# Fitting a minibinder to a strand and helix of a HIT family protein

An isoleucine, followed along its β-strand by a tyrosine and a glutamate, was the landmark of this site on the target, a HIT family protein from Bacillota.

Target sequence: MEKGCVFCQIANHMAPAQIIYEDEEVVCFLDHDPINVGHVLIVPVKHYLDVDELPESTACAMMRLSARVAGVVKAIFHPDGYSIMQDGGVFNDIGHYHMHVFPRYVGDGFHWAYRDDVLEYSASDTAAQIRSALKGYENAPKM

Starting 63-residue minibinder: REFSSAVNQIALALAKALADEEGLNSSEEEVEDAEDGRRYLRYSFYGPDGKLRARLYFELPPR

Backbone model:
């Protein structure tokens, strides 16, 4: 457990939250500032910072639960769709890895914003760079 | 209703999904969260090996 981390505190029942589900690897609770009613957070019980730090078993548990929660959200709220998302780096202001699952509606104000100044780049060079880096990652020891 | 109703609906649907997994035994217990004083009916699900697999929480009304 990491001192000063609110998600560690929630996972260990040391801070208030509307906990819905927990197992040895993950906890699901209601987001305090929902995008739409039914917005939950899924977090690992252990303090991991980013998606690439997750053990394989934890990543699988989180994805399995997110899929079940997405199905449940659809059945309860009958939305136009749903989103599953996460932020990393400076955009994760909590510092504990967490996944959002929430229902979506046409006109709900949540949307992608695009920049016009990204127009001059080579998609094939970018893809090749990523492809090359992923090949090196595939040769790393598995966890 | 409000967040309380949404929490219980989500928990009920997850309970149905867990009930579909074979070999789980369950127990229930009323618990009170020491930090916020809210009361819950807690279901604990155990695999055939006796190990805890998951817990679900249904919020109870105030006393």
């Amino acid at each position: 457990m990491e001192k000063g981390c609110v998600f560690c505190q929630i996972a260990n029942h040391m801070a208030p939250a509307q906990i819905i589900y927990e197992d040895e690897e993950v906890v699901c609770f209601l987001d305090h500032d929902p995008i739409n009613v039914g917005h939950v957070l899924i977090v690992p019980v252990k303090h991991y910072l980013d998606v690439d730090e997750l053990p394989e078993s934890t990543a699988c548990a989180m994805m399995r639960l997110s899929a079940r929660v997405a199905g449940v959200v659809k059945a309860i709220f009958h939305p136009d769709g749903y989103s599953i998302m996460q932020d990393g780096g400076v955009f994760n202001d909590i510092g504990h890895y967490h996944m959002h699952v929430f229902p979506r509606y046409v006109g709900d104000g949540f949307h992608w914003a695009y920049r016009d100044d990204v127009l001059e780049y080579s998609a094939s060079d970018t893809a090749a760079q990523i492809r090359s880096a992923l090949k090196g990652y595939e040769n790393a020891p598995k966890m | 209703r409000e967040f309380s109703s949404a929490v219980n609906q989500i928990a009920l649907a997850l309970a149905k999904a867990l009930a579909d997994e074979e070999g789980l035994n369950s127990s229930e217990e009323e618990v009170e969260d020491a930090e916020d004083g809210r009361r819950y009916l807690r279901y604990s699900f155990y695999g055939p090996d006796g190990k805890l697999r998951a817990r679900l929480y249904f919020e109870l009304p105030p006393r």

All structures and effects on binding were computed, and none was measured. Each mutant was made from the best design so far, the incumbent, and compared with it. Residues belong to the binder unless labelled as the target's.

## The binder's sheet and first helix

The first mutant combined L41R in strand 2 with L56V in strand 3. Neither leucine had assignable contacts, because the starting design could not be placed reliably on the target. Predicted affinity showed a large improvement, and this mutant became the incumbent. R41 made no lasting contact, while V56 only grazed target I20 and Y21. The smaller valine may have let strand 3 approach the target, though such light contacts hardly explained the gain.

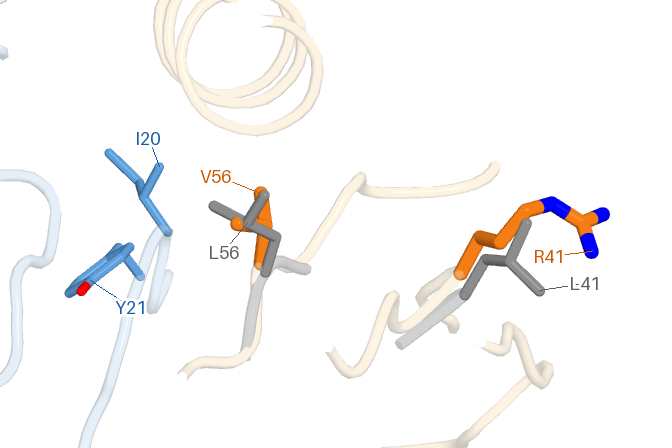
L56V and L41R are shown with target I20 and Y21, with old side chains in gray, new ones in orange and target residues in blue. Each close-up shows one of several predicted models, with close polar atoms joined by dashes; some don't hold up in repeat predictions, and the text doesn't count them.

Next came I10K, D33N and R55A. I10, in helix 1, lay against target I20, V72, I76 and F77; D33, in strand 1, brushed target H13; and R55, in strand 3, paired backbones with target E22. Introducing these substitutions sharply lowered predicted affinity. No reliable pose remained. A lysine charge in a hydrophobic patch was the likeliest cause, although it was not tested alone.

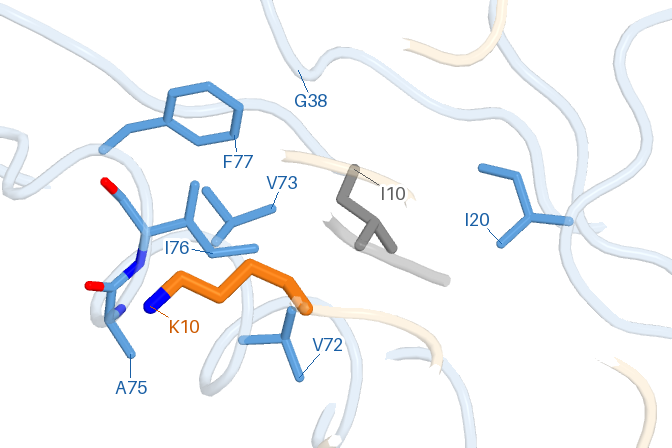
I10K is overlaid on the incumbent's pose among target I20, V72, I76 and F77.

A11Y, D36Q and V56Y replaced a helix alanine that skimmed target I20, a loop aspartate resting on target P16, and the valine beside target I20 and Y21. The expected effect on affinity was strongly detrimental. This mutant could not be placed either, perhaps because two tyrosines needed more room than there was near the target strand.

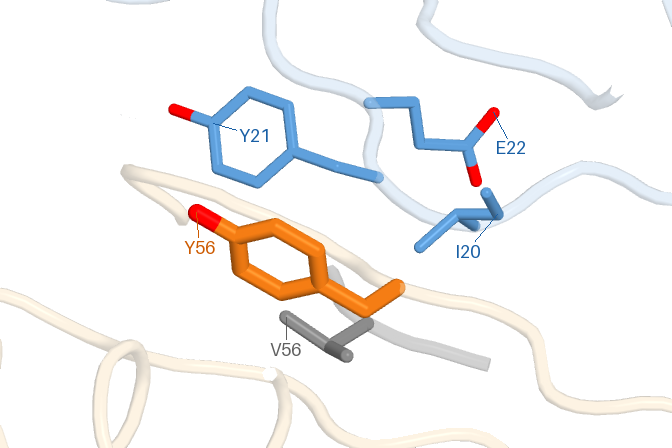
V56Y is superposed on the earlier pose beside target I20, Y21 and E22.

## Helix 1 and the loop beside the target's proline

V7W, E35I and R55Y altered the helix contact with target I20, a loop contact with target M14, A15 and P16, and the pairing with target E22. Predicted affinity showed no real departure from the incumbent, which stayed. W7 spread over target Q18, I19, I20 and L30, while I35 and Y55 kept their predecessors' partners, as one would expect for a backbone hydrogen bond in the case of Y55. Binder E22 gained a salt bridge to target R68, but Y57 left target H13 and E59 lost its hydrogen bond to target Q18. Gains and losses may have cancelled.

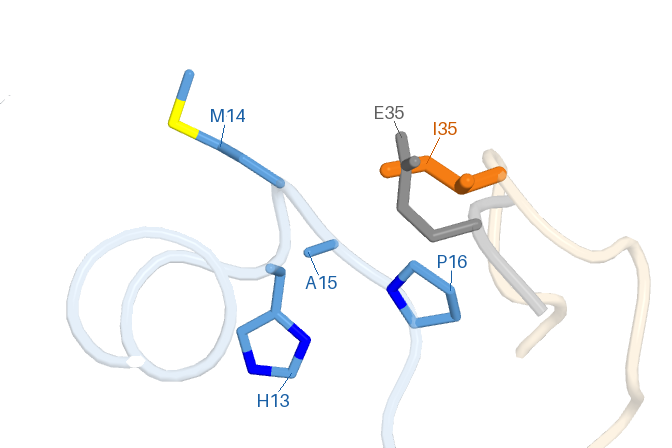
E35I is shown with target H13, M14, A15 and P16.

F3Q, A6V and V7M all fell early in helix 1, where F3 had no persistent partner, A6 touched target F77 and V7 touched target I20. Introducing them raised predicted affinity, and all three were carried forward. V6 added target V37, and M7 reached target Q18 and L30 as well as I20. Q3 made no regular contact, and a salt bridge from binder E21 to target R68 disappeared. Broader nonpolar packing plausibly outweighed that loss, though no single substitution could take the credit.

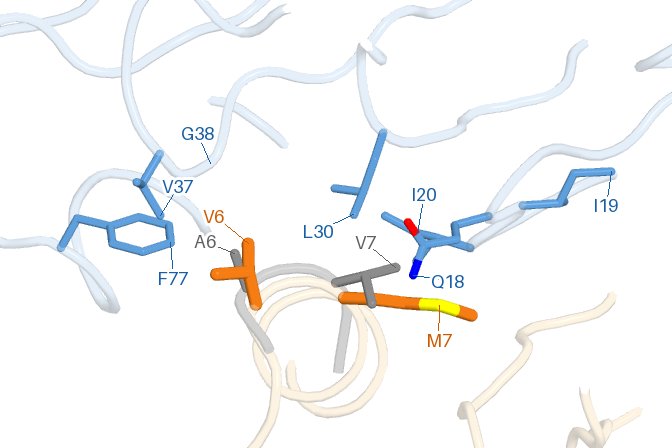
V7M and A6V are shown with target Q18, I20, L30, V37 and F77.

L14A shortened a helix leucine lying against target R68, and came with E35L at the loop contact and R55Y opposite target E22. The computed effect on affinity was detrimental. L35 and Y55 kept the existing contacts, but A14 no longer reached the target. Y57 also lost target H13, although the salt bridge from binder E21 returned. Since similar changes at 35 and 55 had been tolerated, suspicion fell on losing the leucine, which could cover the aliphatic stem of an arginine.

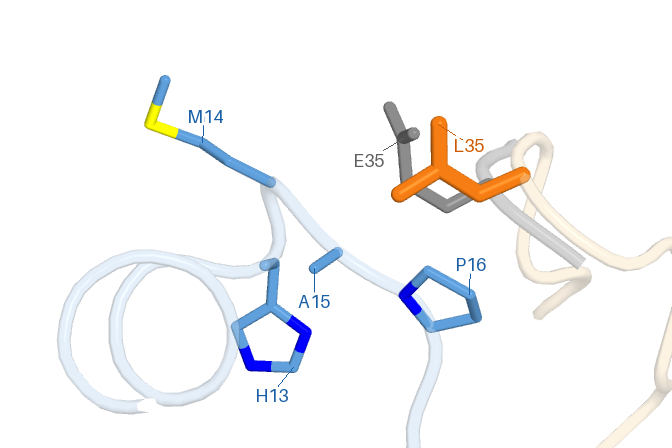
E35L appears beside target H13, M14, A15 and P16.

## Facing the target's helix and strand

L14E and Y57H changed that leucine and a well-connected tyrosine in strand 3. Y57 had contacted target H13, I19 and E22, hydrogen-bonded to that glutamate, and paired backbones with target I20. Predicted affinity showed a steep decline from the incumbent. With no dependable pose, the two effects could not be separated, but offering the target arginine an opposite charge evidently did not rescue the pair.

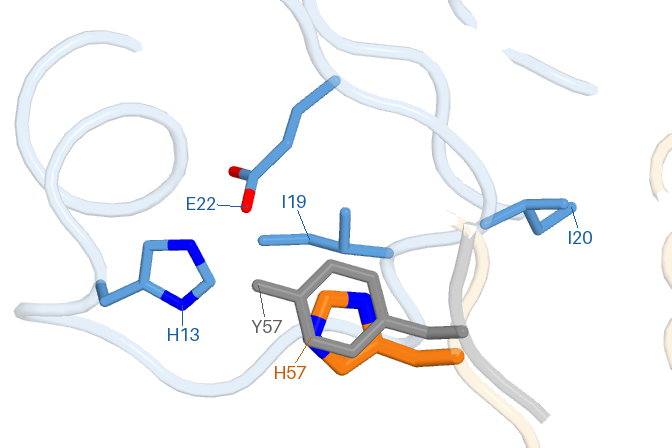
Y57H is laid onto the incumbent's pose with target H13, I19, I20 and E22.

M7W, I10H and L14Q ran down one face of helix 1. M7 had covered target Q18, I20 and L30; I10, target I20, V72 and I76; and L14, target R68. Introducing the three greatly lowered modelled affinity, and the binder had no convincing placement. Tryptophan had been tolerated at position 7 before, so the polar residues at 10 and 14 were the likelier cause.

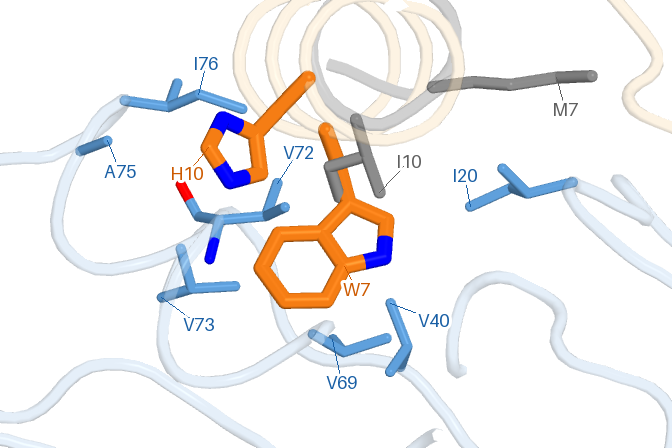
M7W and I10H are overlaid on the earlier pose near target I20, V40, V69, V72 and I76.

I10E and L14D changed only the isoleucine on the hydrophobic patch and the leucine on target R68. The predicted effect on affinity was severely detrimental. Again no trustworthy pose emerged. Stripping water from carboxylates is costly, which probably made them poor replacements on this nonpolar face.

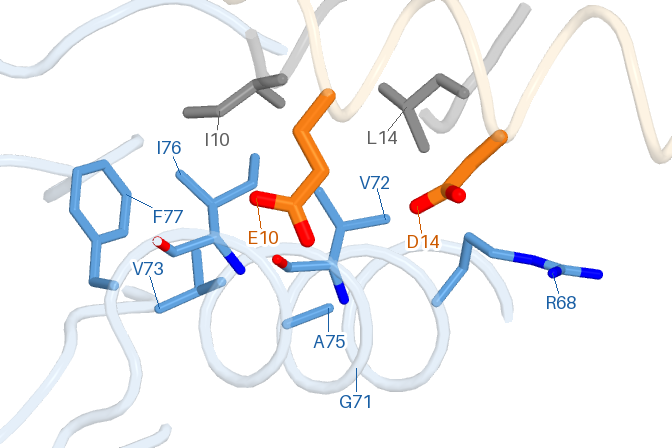
I10E and L14D are superposed on the incumbent's pose against target R68, V72, I76 and F77.

## The rim of the interface

S5E, Q9M and E35A replaced a helix serine with no regular partner, a helix glutamine against target I76, and the loop glutamate on target M14, A15 and P16. Predicted affinity showed an improvement, making this mutant the incumbent. E5 stayed free, M9 and A35 kept the same partners, and V6 lost target F77, so added contacts did not explain the result. Methionine may have suited the target isoleucine better, and alanine may have spared the loop a charge against nonpolar residues.

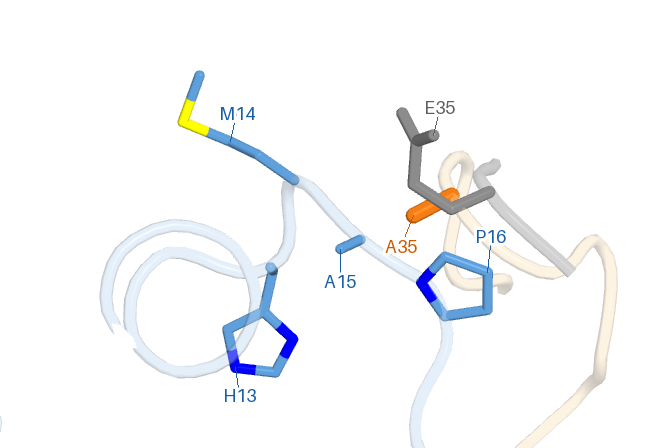
E35A is shown against target H13, M14, A15 and P16.

L18F and D36E enlarged a helix residue on target Y21 and the loop residue on target P16. Introducing the pair lowered expected affinity. Both kept their partners and Y57 gained packing against target I20, but A17 left target R68 and K51 lost its salt bridge to target E24. The extra bulk may have nudged the binder off neighbouring contacts.

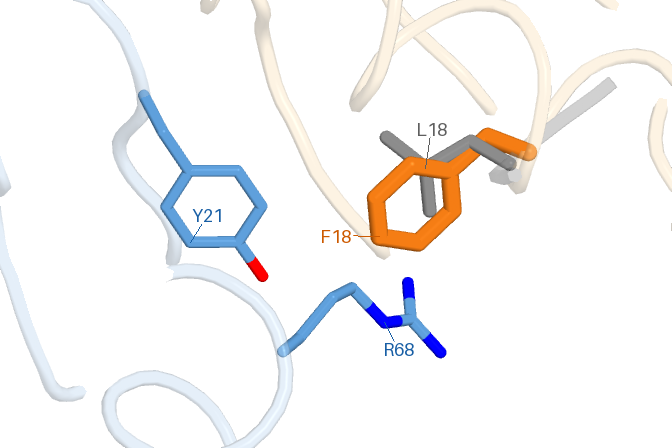
L18F is shown with target Y21 and R68.

Q3F, S4L and A35E followed. In this incumbent Q3 rested on target L30, S4 grazed target Q18, and A35 sat on target M14, A15 and P16. The computed effect on affinity was strongly detrimental. F3 and E35 retained those partners, L4 had none, and the K51 salt bridge was lost, modest changes for so large a drop. Two substitutions were reversions, so the result at least agreed with the earlier gains.

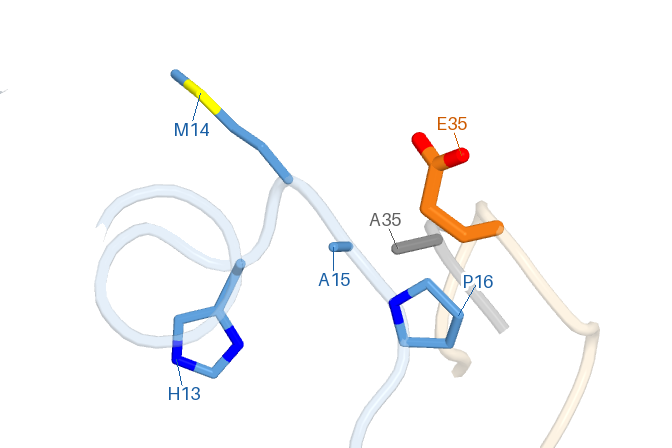
A35E appears with target H13, M14, A15 and P16.

## The start of helix 1 and strand 3

Q3F, M7L and V56L changed the glutamine on target L30, the methionine spanning target Q18, I20 and L30, and the valine skimming target I20 and Y21. Predicted affinity showed a large decline from the incumbent. F3 added target Q18, L7 fell short of target L30, L56 pressed on target Y21, and L14 lost target R68. Leucine at 56, as in the starting design, may have propped the binder away from the target.

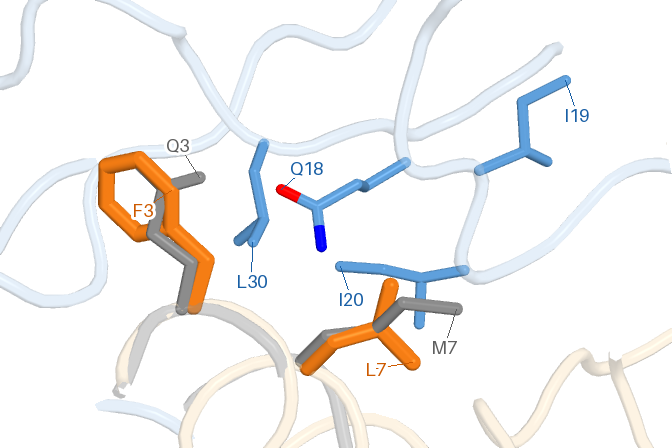
M7L and Q3F are shown with target Q18, I19, I20 and L30.

Q3M, D33E and Y40F altered the contact with target L30, a hydrogen bond to target H13, and a strand 2 tyrosine just reaching target A17 and Q18. Introducing them kept predicted affinity about level, and the incumbent stood. M3 covered target Q18, L30 and H32, E33 kept the hydrogen bond, and F40 brushed only target A17. Elsewhere V6 gained target L30, binder E22 bridged to target R68, and R38 bonded to the backbone of target A17, while the K51 salt bridge went. The wider footprint brought no evident benefit.

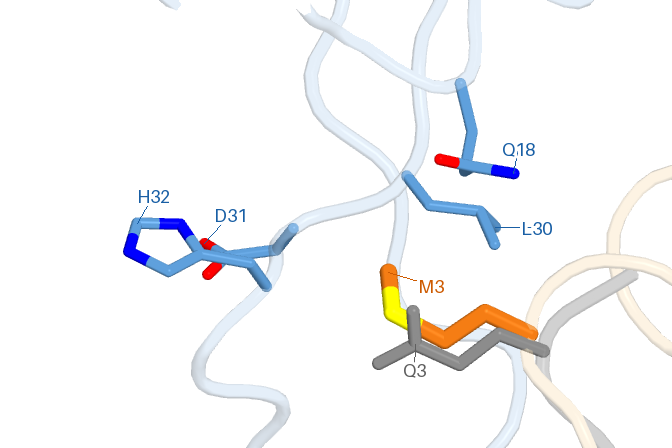
Q3M is shown beside target Q18, L30, D31 and H32.

Q3L, M9I and Y57K replaced the residues on target L30 and I76, along with the tyrosine paired to the target strand. The expected effect on affinity was heavily detrimental. The binder took a different pose, with L3 and I9 disengaged and K57 making a backbone hydrogen bond to target Q18. As with Y57H, losing the tyrosine's packing and hydroxyl may have unseated strand 3.

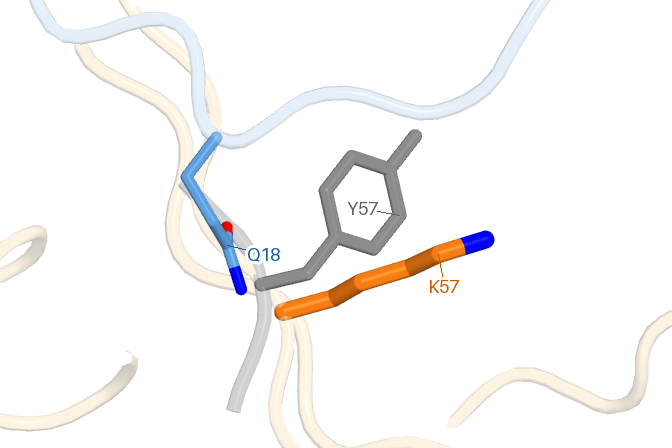
Y57K is shown near target Q18, with the old binder laid onto the new pose.

V6I, A13M and L14G changed helix residues touching target V37, V72 and R68, respectively. Modelled affinity declined steeply from the incumbent. I6 added target F77 and M13 added target I76, but G14 lost contact and the K51 salt bridge broke. Glycine both removes a side chain and destabilizes helices, either of which could have outweighed the added packing.

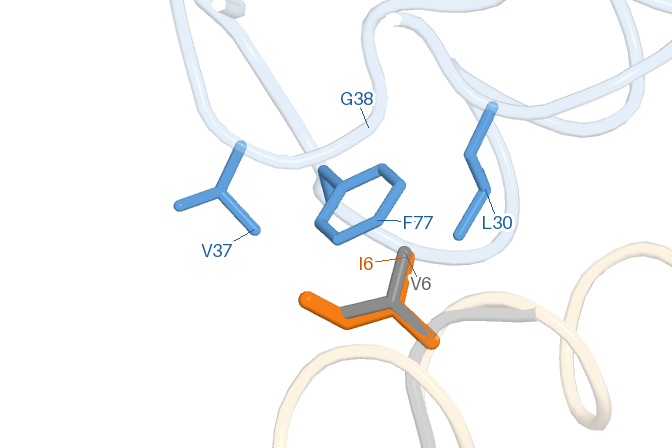
V6I is shown among target L30, V37, G38 and F77.

Q3E, V6A and V56M replaced the glutamine on target L30, the valine on target V37, and the valine near target I20 and Y21. Introducing them greatly lowered predicted affinity. E3 only skimmed target Q18 and L30, and A6 only skimmed target V37 and F77. M56 leaned on target Y21, and binder A17 lost target R68. Looser helix packing and crowding at 56 were both plausible causes.

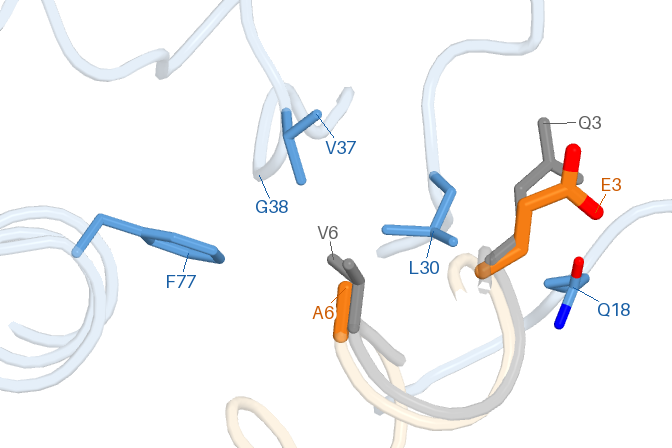
Q3E and V6A are shown with target Q18, L30, V37 and F77.

## The whole interface

The best design overall was the incumbent established by S5E, Q9M and E35A, which also carried L41R, L56V, F3Q, A6V and V7M. Its interface was confidently modelled, and its predicted binding was far better than that of the start.

Final sequence: REQSEVMNMIALALAKALADEEGLNSSEEEVEDAADGRRYRRYSFYGPDGKLRARVYFELPPR

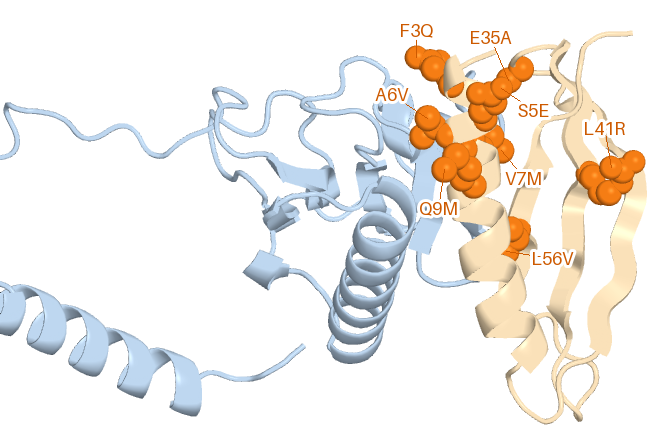
The final complex is shown with the target in pale blue, the binder in pale orange, and side chains that differ from the start as orange spheres.

The predictions favored a nonpolar helix face over the target's strand and helix. At its centre were I10 on target I20, V72 and I76, and L14 along target R68. Around them, the preferred set was V6 on target V37, a flexible M7 reaching target L30, M9 on target I76 and L18 on target Y21. They also favored backbone pairing between strand 3 and target I20 and E22, with tyrosine at 57 and a compact valine at 56, and a small, uncharged residue at 35 beside target P16.

The things to avoid were polar or charged residues at 10, polar or very small ones at 14, side chains larger than valine at 56, and loss of the tyrosine at 57. Because substitutions always came in groups, each preference remained an inference, but overall the predictions rewarded suitable size and chemistry more consistently than extra contacts.